# Designing a minibinder against a HicB family antitoxin

The target is a type II toxin-antitoxin system HicB family antitoxin from Mesorhizobium.

Target sequence: MAGYRINVEPDDNGTLLITCPQLPIVVTFAEDEQGVRQHAVDAIETALASMIDDGEDVPRPDGQPGLVIDLPALTWLKLNLYWSLRDADITRAELARRLDWKRESVDRLFRLDHRSRLEQLEAAFSALGRTVEVDIRVAA

Starting binder sequence: QRELRKRFYKLLKEFFEIAQQEEPPPSEEQIRLVEELYEKILRVAEEIFEKFPDDEELVEFVERFAIAAEKMYRRFLRRQ

Co-folded model of the target and the binder:
Amino acid sequence: MAGYRINVEPDDNGTLLITCPQLPIVVTFAEDEQGVRQHAVDAIETALASMIDDGEDVPRPDGQPGLVIDLPALTWLKLNLYWSLRDADITRAELARRLDWKRESVDRLFRLDHRSRLEQLEAAFSALGRTVEVDIRVAA
Amino acid sequence: QRELRKRFYKLLKEFFEIAQQEEPPPSEEQIRLVEELYEKILRVAEEIFEKFPDDEELVEFVERFAIAAEKMYRRFLRRQ
Repeated sequence: MAGYRINVEPDDNGTLLITCPQLPIVVTFAEDEQGVRQHAVDAIETALASMIDDGEDVPRPDGQPGLVIDLPALTWLKLNLYWSLRDADITRAELARRLDWKRESVDRLFRLDHRSRLEQLEAAFSALGRTVEVDIRVAA
Repeated sequence: QRELRKRFYKLLKEFFEIAQQEEPPPSEEQIRLVEELYEKILRVAEEIFEKFPDDEELVEFVERFAIAAEKMYRRFLRRQ
């Protein structure tokens, strides 16, 4: 699963209230069902970006049943890199030393709004002893 | 600017956690806290718009969640 489950609830003016149980800050509204995914992804990415910027623990999706909004693939890769770095108890400075990169090049990998190249992400995972594998599945 | 973003985000987190709670009904103290948090959110948003109007990412972030906070606050008040 590549995303978090959300709750969608009708509001009194015909809009839809969107919340995310695992990310309490995530509160947003969509005008209709067609807008739910984009508003949910935007709010979730904004919350994740702030948590990553602050060095906070980011909860992994808990696998509970519900409406899951898959994150963009690049966002999902960056989030997994963040978890991998923290699991390894490695600083960004140490990762930069392993890669022979400037610190800012490593920092950009953890910015969700930056369009990092796949080969850079793969190199970073490799420096943490990880390999990226891609599975393509039928859309739900 | 990063410090103001973190303060804004922290206020939002507290506000949303309290304001969206429906059961049990909020105490008078909780209602006052929600109002106070919302006022602080607006003040920090105004400061960000005043100090960093050209930081497009920050402005969009603040606008998005200020709108969400307003809608949640109106919802909260309707339920009292």

Every structure and every change in binding here is a prediction, not a measurement.

## Step 1: R2K

Problem: Does R2K help or hurt predicted binding?

Solution: Neither. In binder helix 1, R2 only grazes target D53, and K2 grazes target D53 and D54. Keeping the positive charge at so marginal a contact plausibly changes little. The starting design remains the running best.

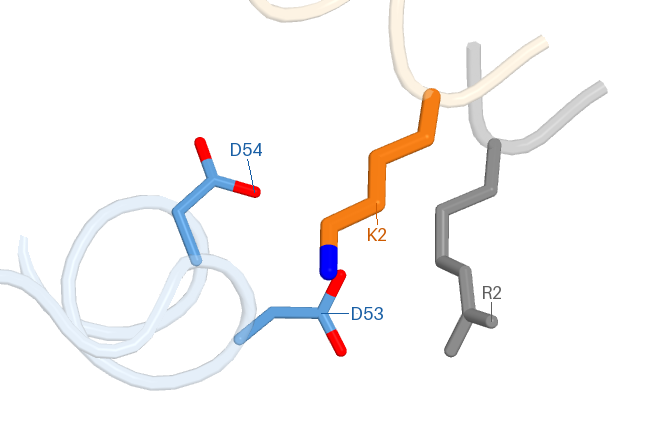
R2K with target D53 and D54, showing the old side chain in gray, the new one in orange and target residues in blue. Dashes in these pictures mark polar contacts in a single prediction; some don't hold up in repeat predictions, and the text doesn't count them.

## Step 2: A68W

Problem: After A68W, does modelled binding go down?

Solution: Yes, steeply. A68, in helix 3, lightly touches target V27 and F29. With tryptophan there, the binder cannot be placed reliably, which suggests too little room for a large ring. Alanine stays.

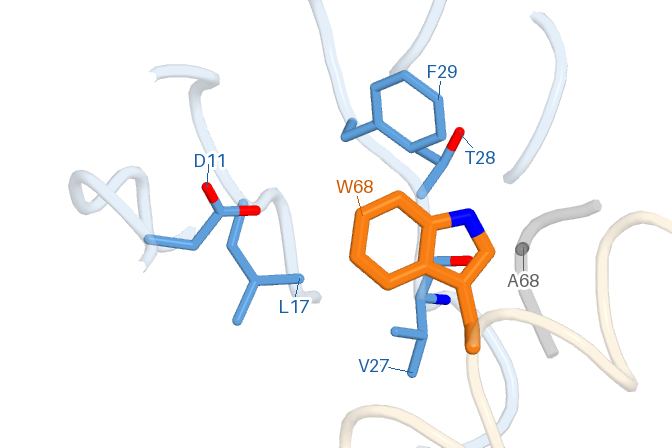
A68W with target D11, L17, V27, T28 and F29.

## Step 3: E22R

Problem: Would E22R be expected to mature affinity?

Solution: No, predicted affinity stays about flat. The binder's loop residue E22 lies near the like-charged target E9, and arginine turns that pairing into a salt bridge. The contacts do not explain why this brings no gain, and the substitution is not kept.

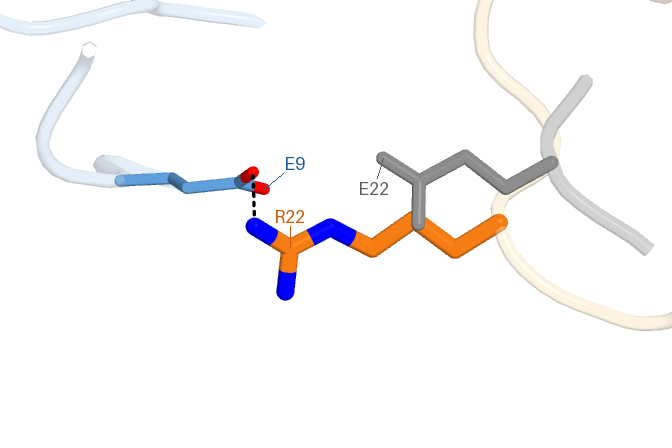
E22R with target E9.

## Step 4: R64Y+L77K

Problem: How does R64Y+L77K compare with the running best?

Solution: It is predicted to outperform it, and both helix 3 substitutions carry forward. R64 forms a salt bridge with target D42. Y64 instead hydrogen-bonds to target T28 and the backbone of H39 and A43, while resting against D42, A43 and T46. Elsewhere, binder R2 gains a hydrogen bond to the target D54 backbone, and binder R79 a salt bridge with target D11.

Neither L77 nor K77 keeps hold of the target. Tyrosine, which combines a packing surface with a hydroxyl, is thus the likelier contributor, though it is not tested alone.

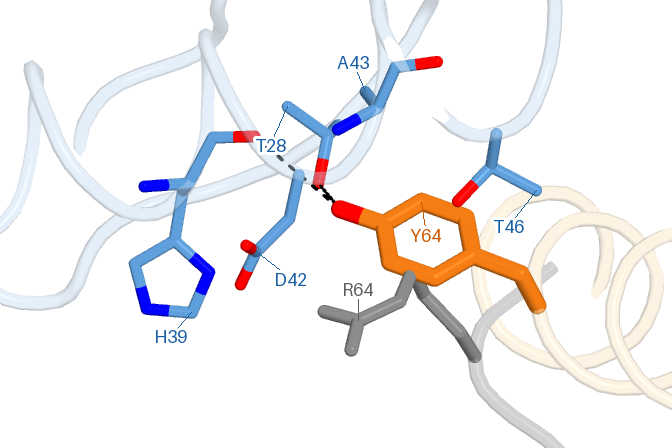
R64Y with target T28, H39, D42, A43 and T46.

## Step 5: F16H+M72I

Problem: Should we consider F16H+M72I a downgrade from the running best?

Solution: Yes, a large predicted downgrade, so it is dropped. In helix 1, H16 lies against target I25 and V27 just as F16 does. In helix 3, I72 keeps methionine's contact with target L17 but trades F29 for V27. Binder R2 and R5 lose hydrogen bonds to the target backbone, although binder K71 gains a salt bridge. Polar histidine may suit the hydrophobic patch poorly, but either substitution could be responsible.

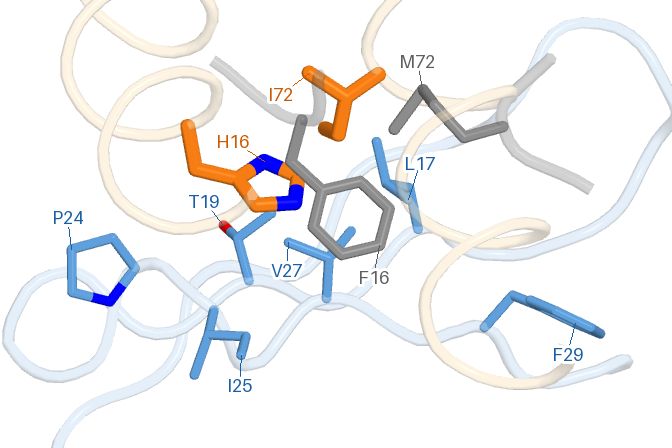
F16H+M72I with target L17, T19, P24, I25, V27 and F29.

## Step 6: R5K+L12Y

Problem: Is R5K+L12Y predicted to help or hurt?

Solution: It hurts badly and is discarded. In helix 1 of the running best, R5 hydrogen-bonds to target S50 and forms salt bridges with D53 and D54, while binder L12 rests on target I25. The variant has no dependable pose. Lysine may fail to reproduce arginine's bonding, or tyrosine may crowd the interface.

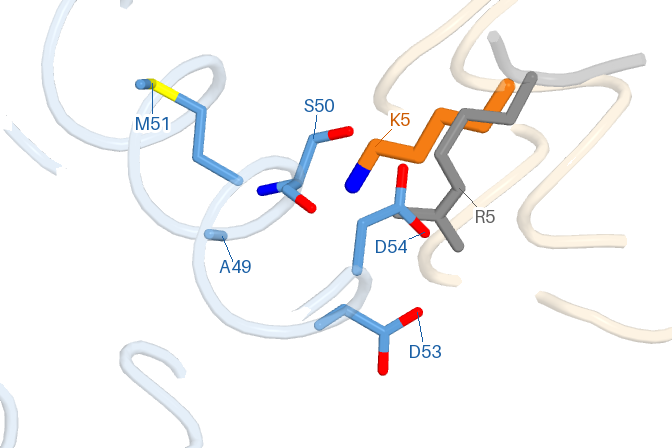
R5K, laid onto the earlier design's pose, with target A49, S50, M51, D53 and D54.

## Step 7: R5E+Y9L

Problem: Does predicted binding fall after R5E+Y9L?

Solution: Yes, it falls, and neither helix 1 substitution is kept. The binder adopts a different pose. E5 lacks arginine's salt bridges with target D53 and D54 and lands near the like-charged target D12. Where Y9 leans on target I25, L9 merely brushes another patch, including target L17 and F29. Charge reversal and loss of the ring may both unsettle the earlier arrangement.

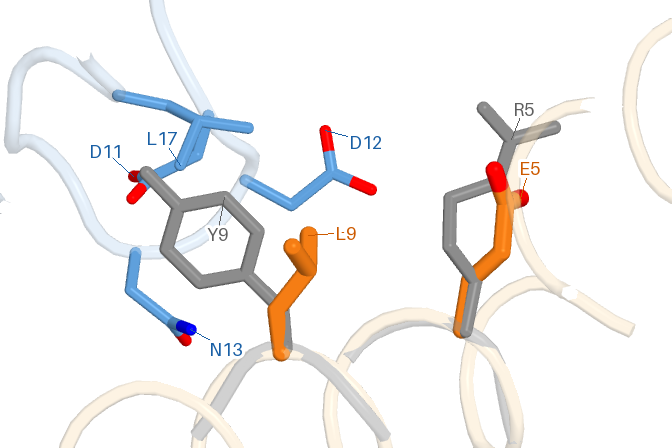
R5E+Y9L, with the old binder laid onto the new pose, beside target D11, D12, N13 and L17.

## Step 8: Y9W+F65Y

Problem: Would Y9W+F65Y count as an affinity-maturing change?

Solution: Yes, predicted affinity rises, and this becomes the running best. In helix 1, W9 keeps tyrosine's contact with target I25, extends over T46 and S50, and hydrogen-bonds to S50. In helix 3, F65 sits against target A43, T46 and A47, whereas Y65 only skims the surface.

The pose shifts: binder K13 gains a salt bridge with target E56, and binder Q20 and Y64 bond to the backbone of target P24 and F29, respectively, while binder R2 and R5 lose hydrogen bonds. Tryptophan's broad ring and NH group seem suited to this partly polar patch, but the credit belongs to the pair.

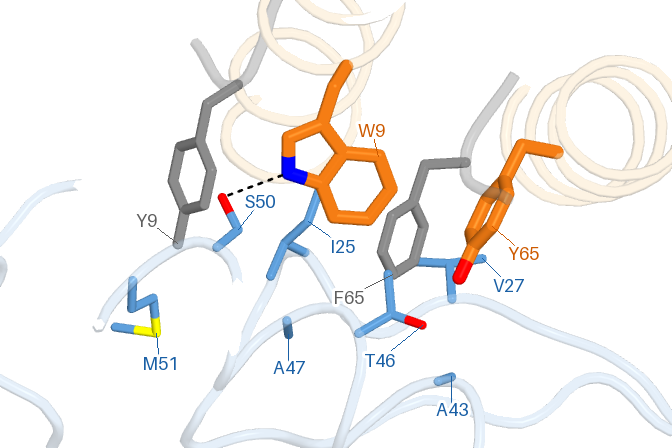
Y9W+F65Y with target I25, V27, A43, T46, A47, S50 and M51.

## Step 9: F16V+K71R

Problem: How does F16V+K71R fare against the running best?

Solution: It is predicted to underperform by a wide margin and is set aside. In helix 3, R71 preserves lysine's salt bridge with target D11, hydrogen bond to T15 and packing against F29. Binder V16 still meets target I25 and V27 and adds P24. Such similar contacts do not explain the loss, though valine may fill the space less fully than phenylalanine.

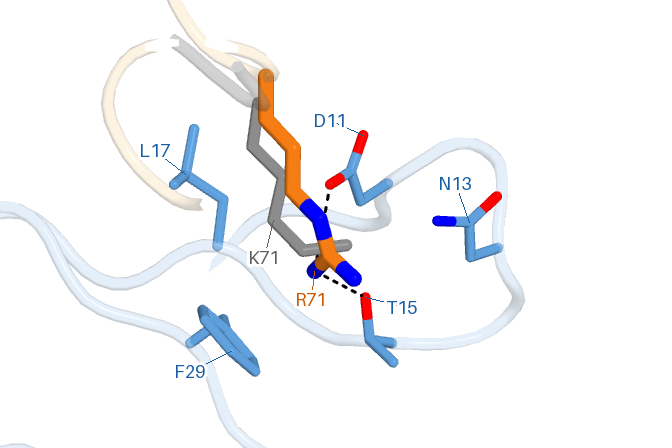
K71R with target D11, N13, T15, L17 and F29.

## Step 10: F16A+M72R

Problem: Is F16A+M72R a downgrade from the running best?

Solution: Yes, a severe one in the prediction, and it is not retained. A16 touches target P24 instead of I25 and V27. Binder R72 exchanges methionine's packing against target V27 for a hydrogen bond to the P24 backbone, and binder W9 loses its bond to target S50. Both substitutions remove hydrophobic contact, which a new polar bond apparently cannot replace.

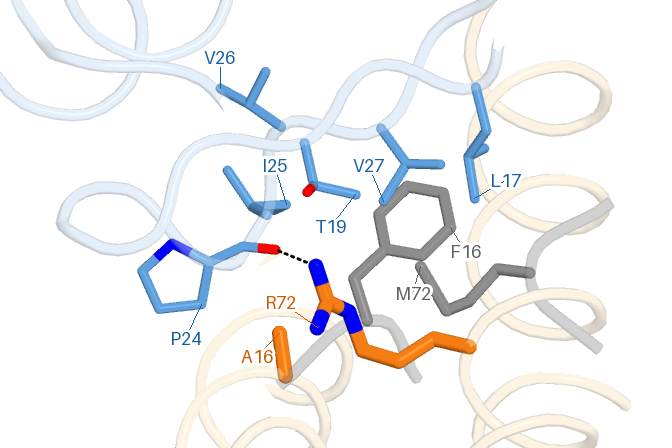
F16A+M72R with target L17, T19, P24, I25, V26 and V27.

## Step 11: W9S+I67R

Problem: Does W9S+I67R help or hurt modelled binding?

Solution: It hurts greatly, so the running best stands. W9 covers target I25, T46 and S50, and binder I67, in helix 3, lies against target F29. No trustworthy pose emerges for the variant. Shrinking one packing residue and charging another probably undermines the fit of both helices.

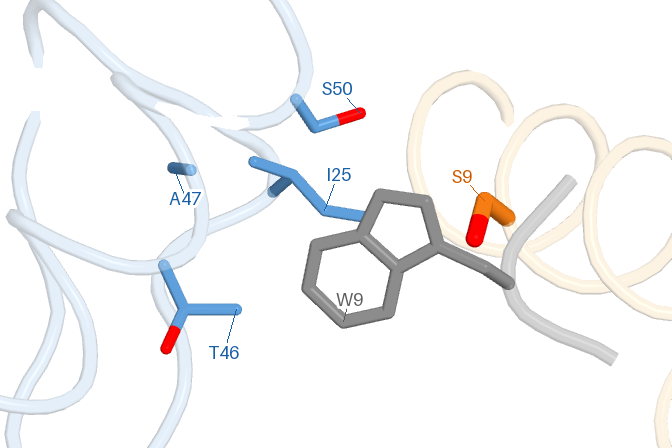
W9S with target I25, T46, A47 and S50.

## Step 12: I67F+R75A

Problem: With I67F+R75A, does computed binding go down?

Solution: Yes, it goes down, and both helix 3 substitutions are dropped. F67 meets target F29 as isoleucine does. A75 gives up arginine's salt bridge with target E9 and scarcely reaches target L17. The lost charge pair is a plausible cause, although the bulkier F67 may contribute.

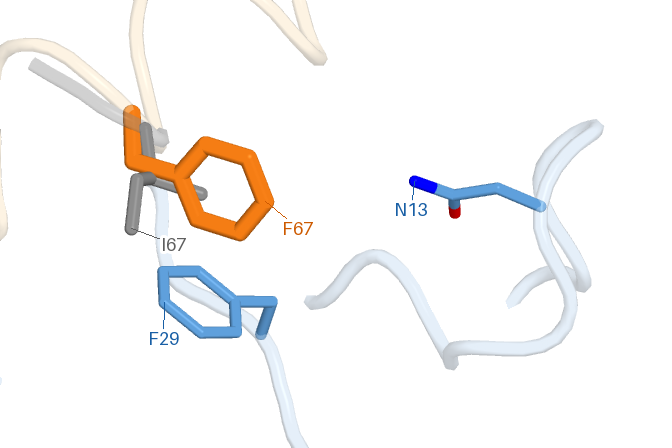
I67F with target N13 and F29.

## Step 13: R75E

Problem: Would we call R75E affinity-maturing?

Solution: No, it sharply erodes predicted affinity, so arginine stays. The salt bridge with target E9 disappears, and E75 finds no lasting contact. This lone substitution shows that binder position 75 matters, probably because the acidic patch facing it favors a positive charge.

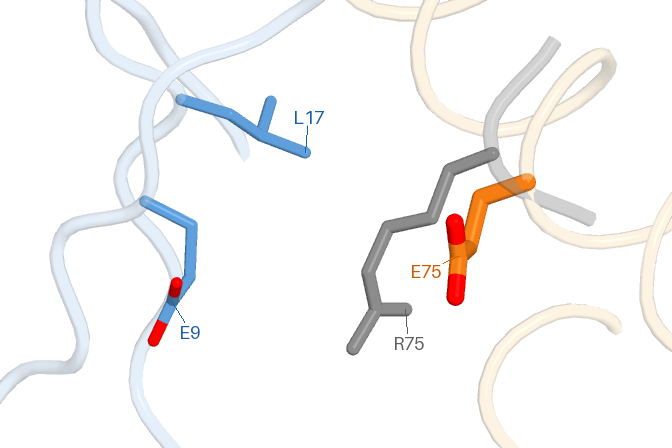
R75E with target E9 and L17.

## Step 14: K13I+Q20V

Problem: Where does K13I+Q20V stand relative to the running best?

Solution: It is predicted to fall far below it and is not carried forward. In helix 1, I13 keeps lysine's contact with target I25 but loses the salt bridges with D54 and E56. Binder V20 cannot make glutamine's hydrogen bond to the target P24 backbone. Binder Y64 also loses its bonds to target F29 and H39. Added packing elsewhere seems insufficient to offset these polar losses.

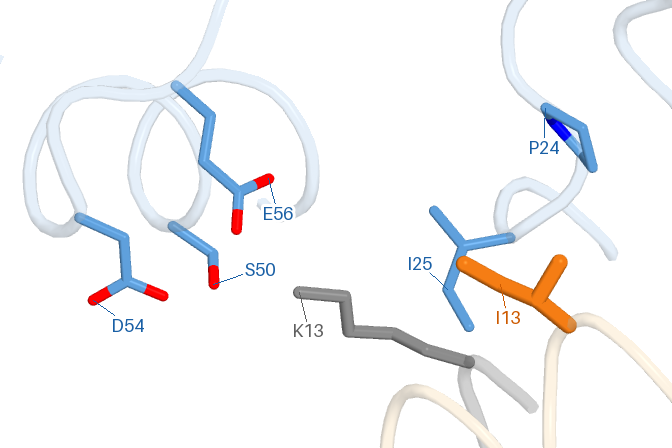
K13I with target P24, I25, S50, D54 and E56.

## Step 15: E17V+Y64F

Problem: Should E17V+Y64F be regarded as a downgrade?

Solution: Yes, it is a predicted downgrade and is left behind. In helix 1, E17 rests on target P24, which V17 only grazes. Binder F64 lies against target T28 and F29 but lacks tyrosine's hydrogen bonds to T28, H39 and the F29 backbone. This suggests that the hydroxyl matters, though E17V may share the cost.

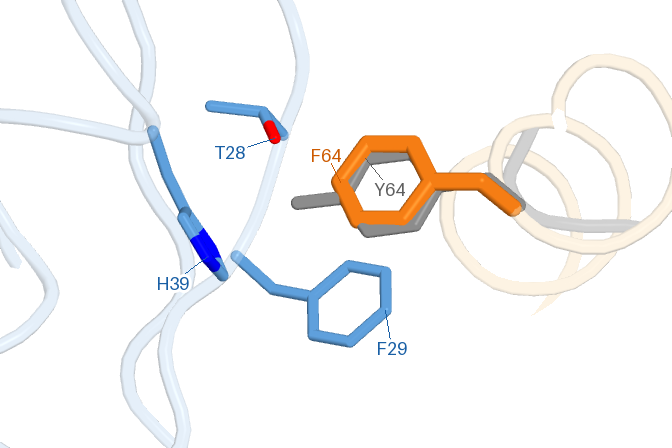
Y64F with target T28, F29 and H39.

## Step 16: L12Y+F16Q

Problem: Should we expect L12Y+F16Q to help or hurt?

Solution: It hurts predicted binding severely and is rejected. In helix 1, L12 just reaches target I25, while binder F16 covers target I25 and V27. The variant cannot be positioned with confidence. Glutamine is probably a poor partner for that nonpolar surface, but L12Y also accompanies the large loss in step 6, so both are suspect.

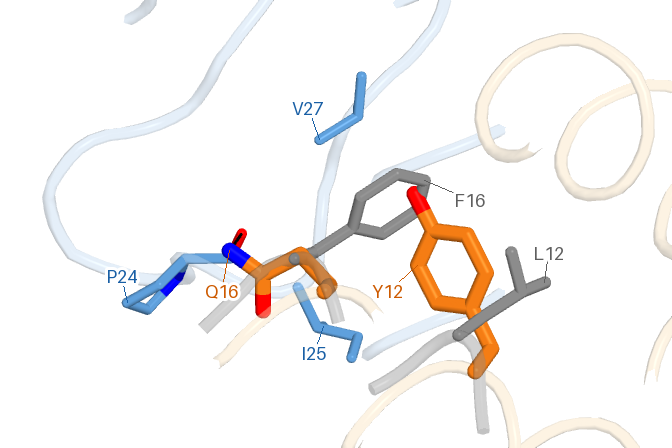
L12Y+F16Q with target P24, I25 and V27.

## Step 17: Y65K+K71D

Problem: Does modelled binding weaken after Y65K+K71D?

Solution: Yes, by a lot, and neither helix 3 substitution is kept. K65 replaces tyrosine's faint contacts with a hydrogen bond to the target V27 backbone. D71 loses lysine's interactions with target D11, T15 and F29 and puts a negative charge beside D11. Repulsion is a likely cost, and placing lysine near hydrophobic residues may be another.

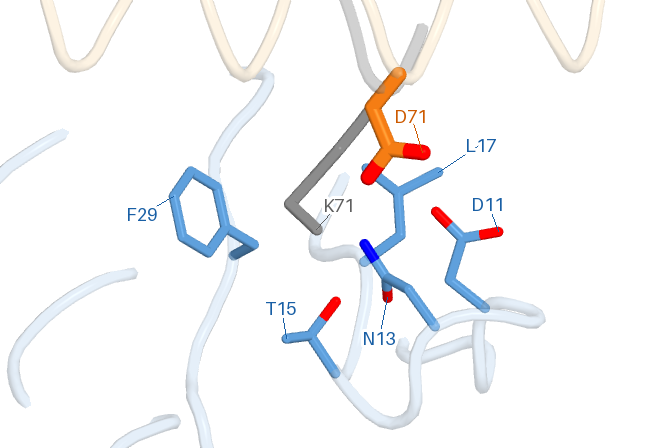
K71D with target D11, N13, T15, L17 and F29.

## Step 18: R75F

Problem: Is R75F an affinity-maturing substitution?

Solution: No, it erodes computed affinity, and R75 remains. F75 lies against target E9 and L17 but cannot form arginine's salt bridge with E9. The penalty is milder than with glutamate, consistent with a site that prefers positive to neutral, and neutral to negative.

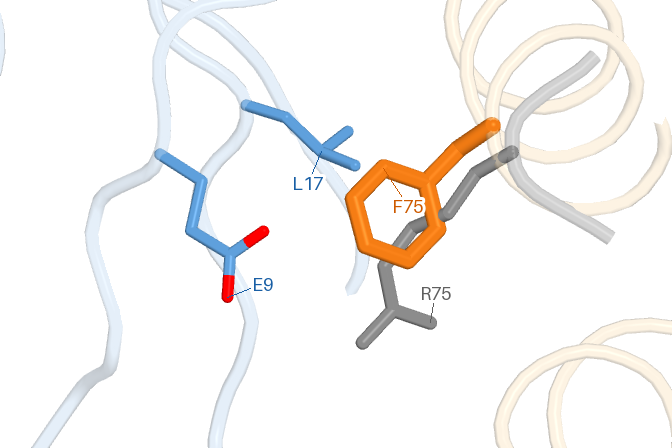
R75F with target E9 and L17.

## Step 19: F16Y

Problem: How does F16Y compare with the running best?

Solution: It is predicted to outperform it and is adopted. Y16 covers target I25 and V27 as phenylalanine does. Binder W9 gains packing against target A47, while binder Y64 loses packing against target H39. The new hydroxyl has no evident partner, so the contacts leave the gain largely unexplained. Still, tyrosine keeps the six-membered aromatic ring that the histidine, valine, alanine and glutamine variants all lack.

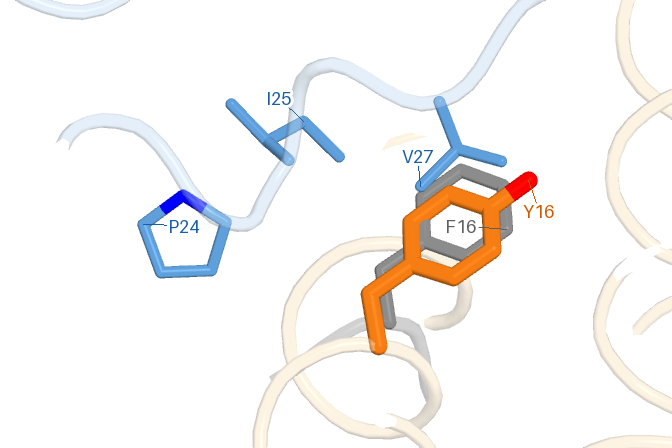
F16Y with target P24, I25 and V27.

## What the target wants from a binder

The best design overall carries Y9W+F16Y+R64Y+F65Y+L77K. It is predicted to bind far better than the start, with a confidently modelled interface.

Final binder sequence: QRELRKRFWKLLKEFYEIAQQEEPPPSEEQIRLVEELYEKILRVAEEIFEKFPDDEELVEFVEYYAIAAEKMYRRFKRRQ

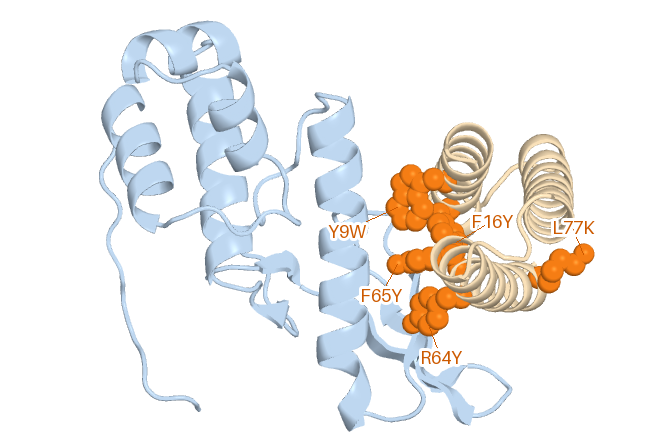
The final complex, with the target in pale blue, the binder in pale orange and side chains that differ from the start as orange spheres.

The predictions favor an aromatic center. Tryptophan at binder position 9 spans target I25, T46, A47 and S50. Tyrosine at 16 covers target I25 and V27, and is the only gain traced to a single substitution. Tyrosine at 64 hydrogen-bonds to target T28, H39 and the F29 backbone. Nonpolar binder residues F61, I67, A68 and M72 complete the packing over target T46, F29 and V27. Y65 and K77 arrive alongside other substitutions, so their own value is unknown.

Around this center, the predictions favor positive side chains facing the target's acids: binder K13 with target E56, binder K71 with target D11, binder R74 and R78 with target D12, and binder R75 and R79 with target E9. Binder Q20 supplies a hydrogen bond to the target P24 backbone.

Single substitutions argue against a bulky ring at binder position 68 and against removing or reversing the charge at 75. Paired substitutions argue, less specifically, against smaller side chains at 9 and 16, tyrosine at 12, an acid at 71, and stripping the polar groups from 13, 20 and 64.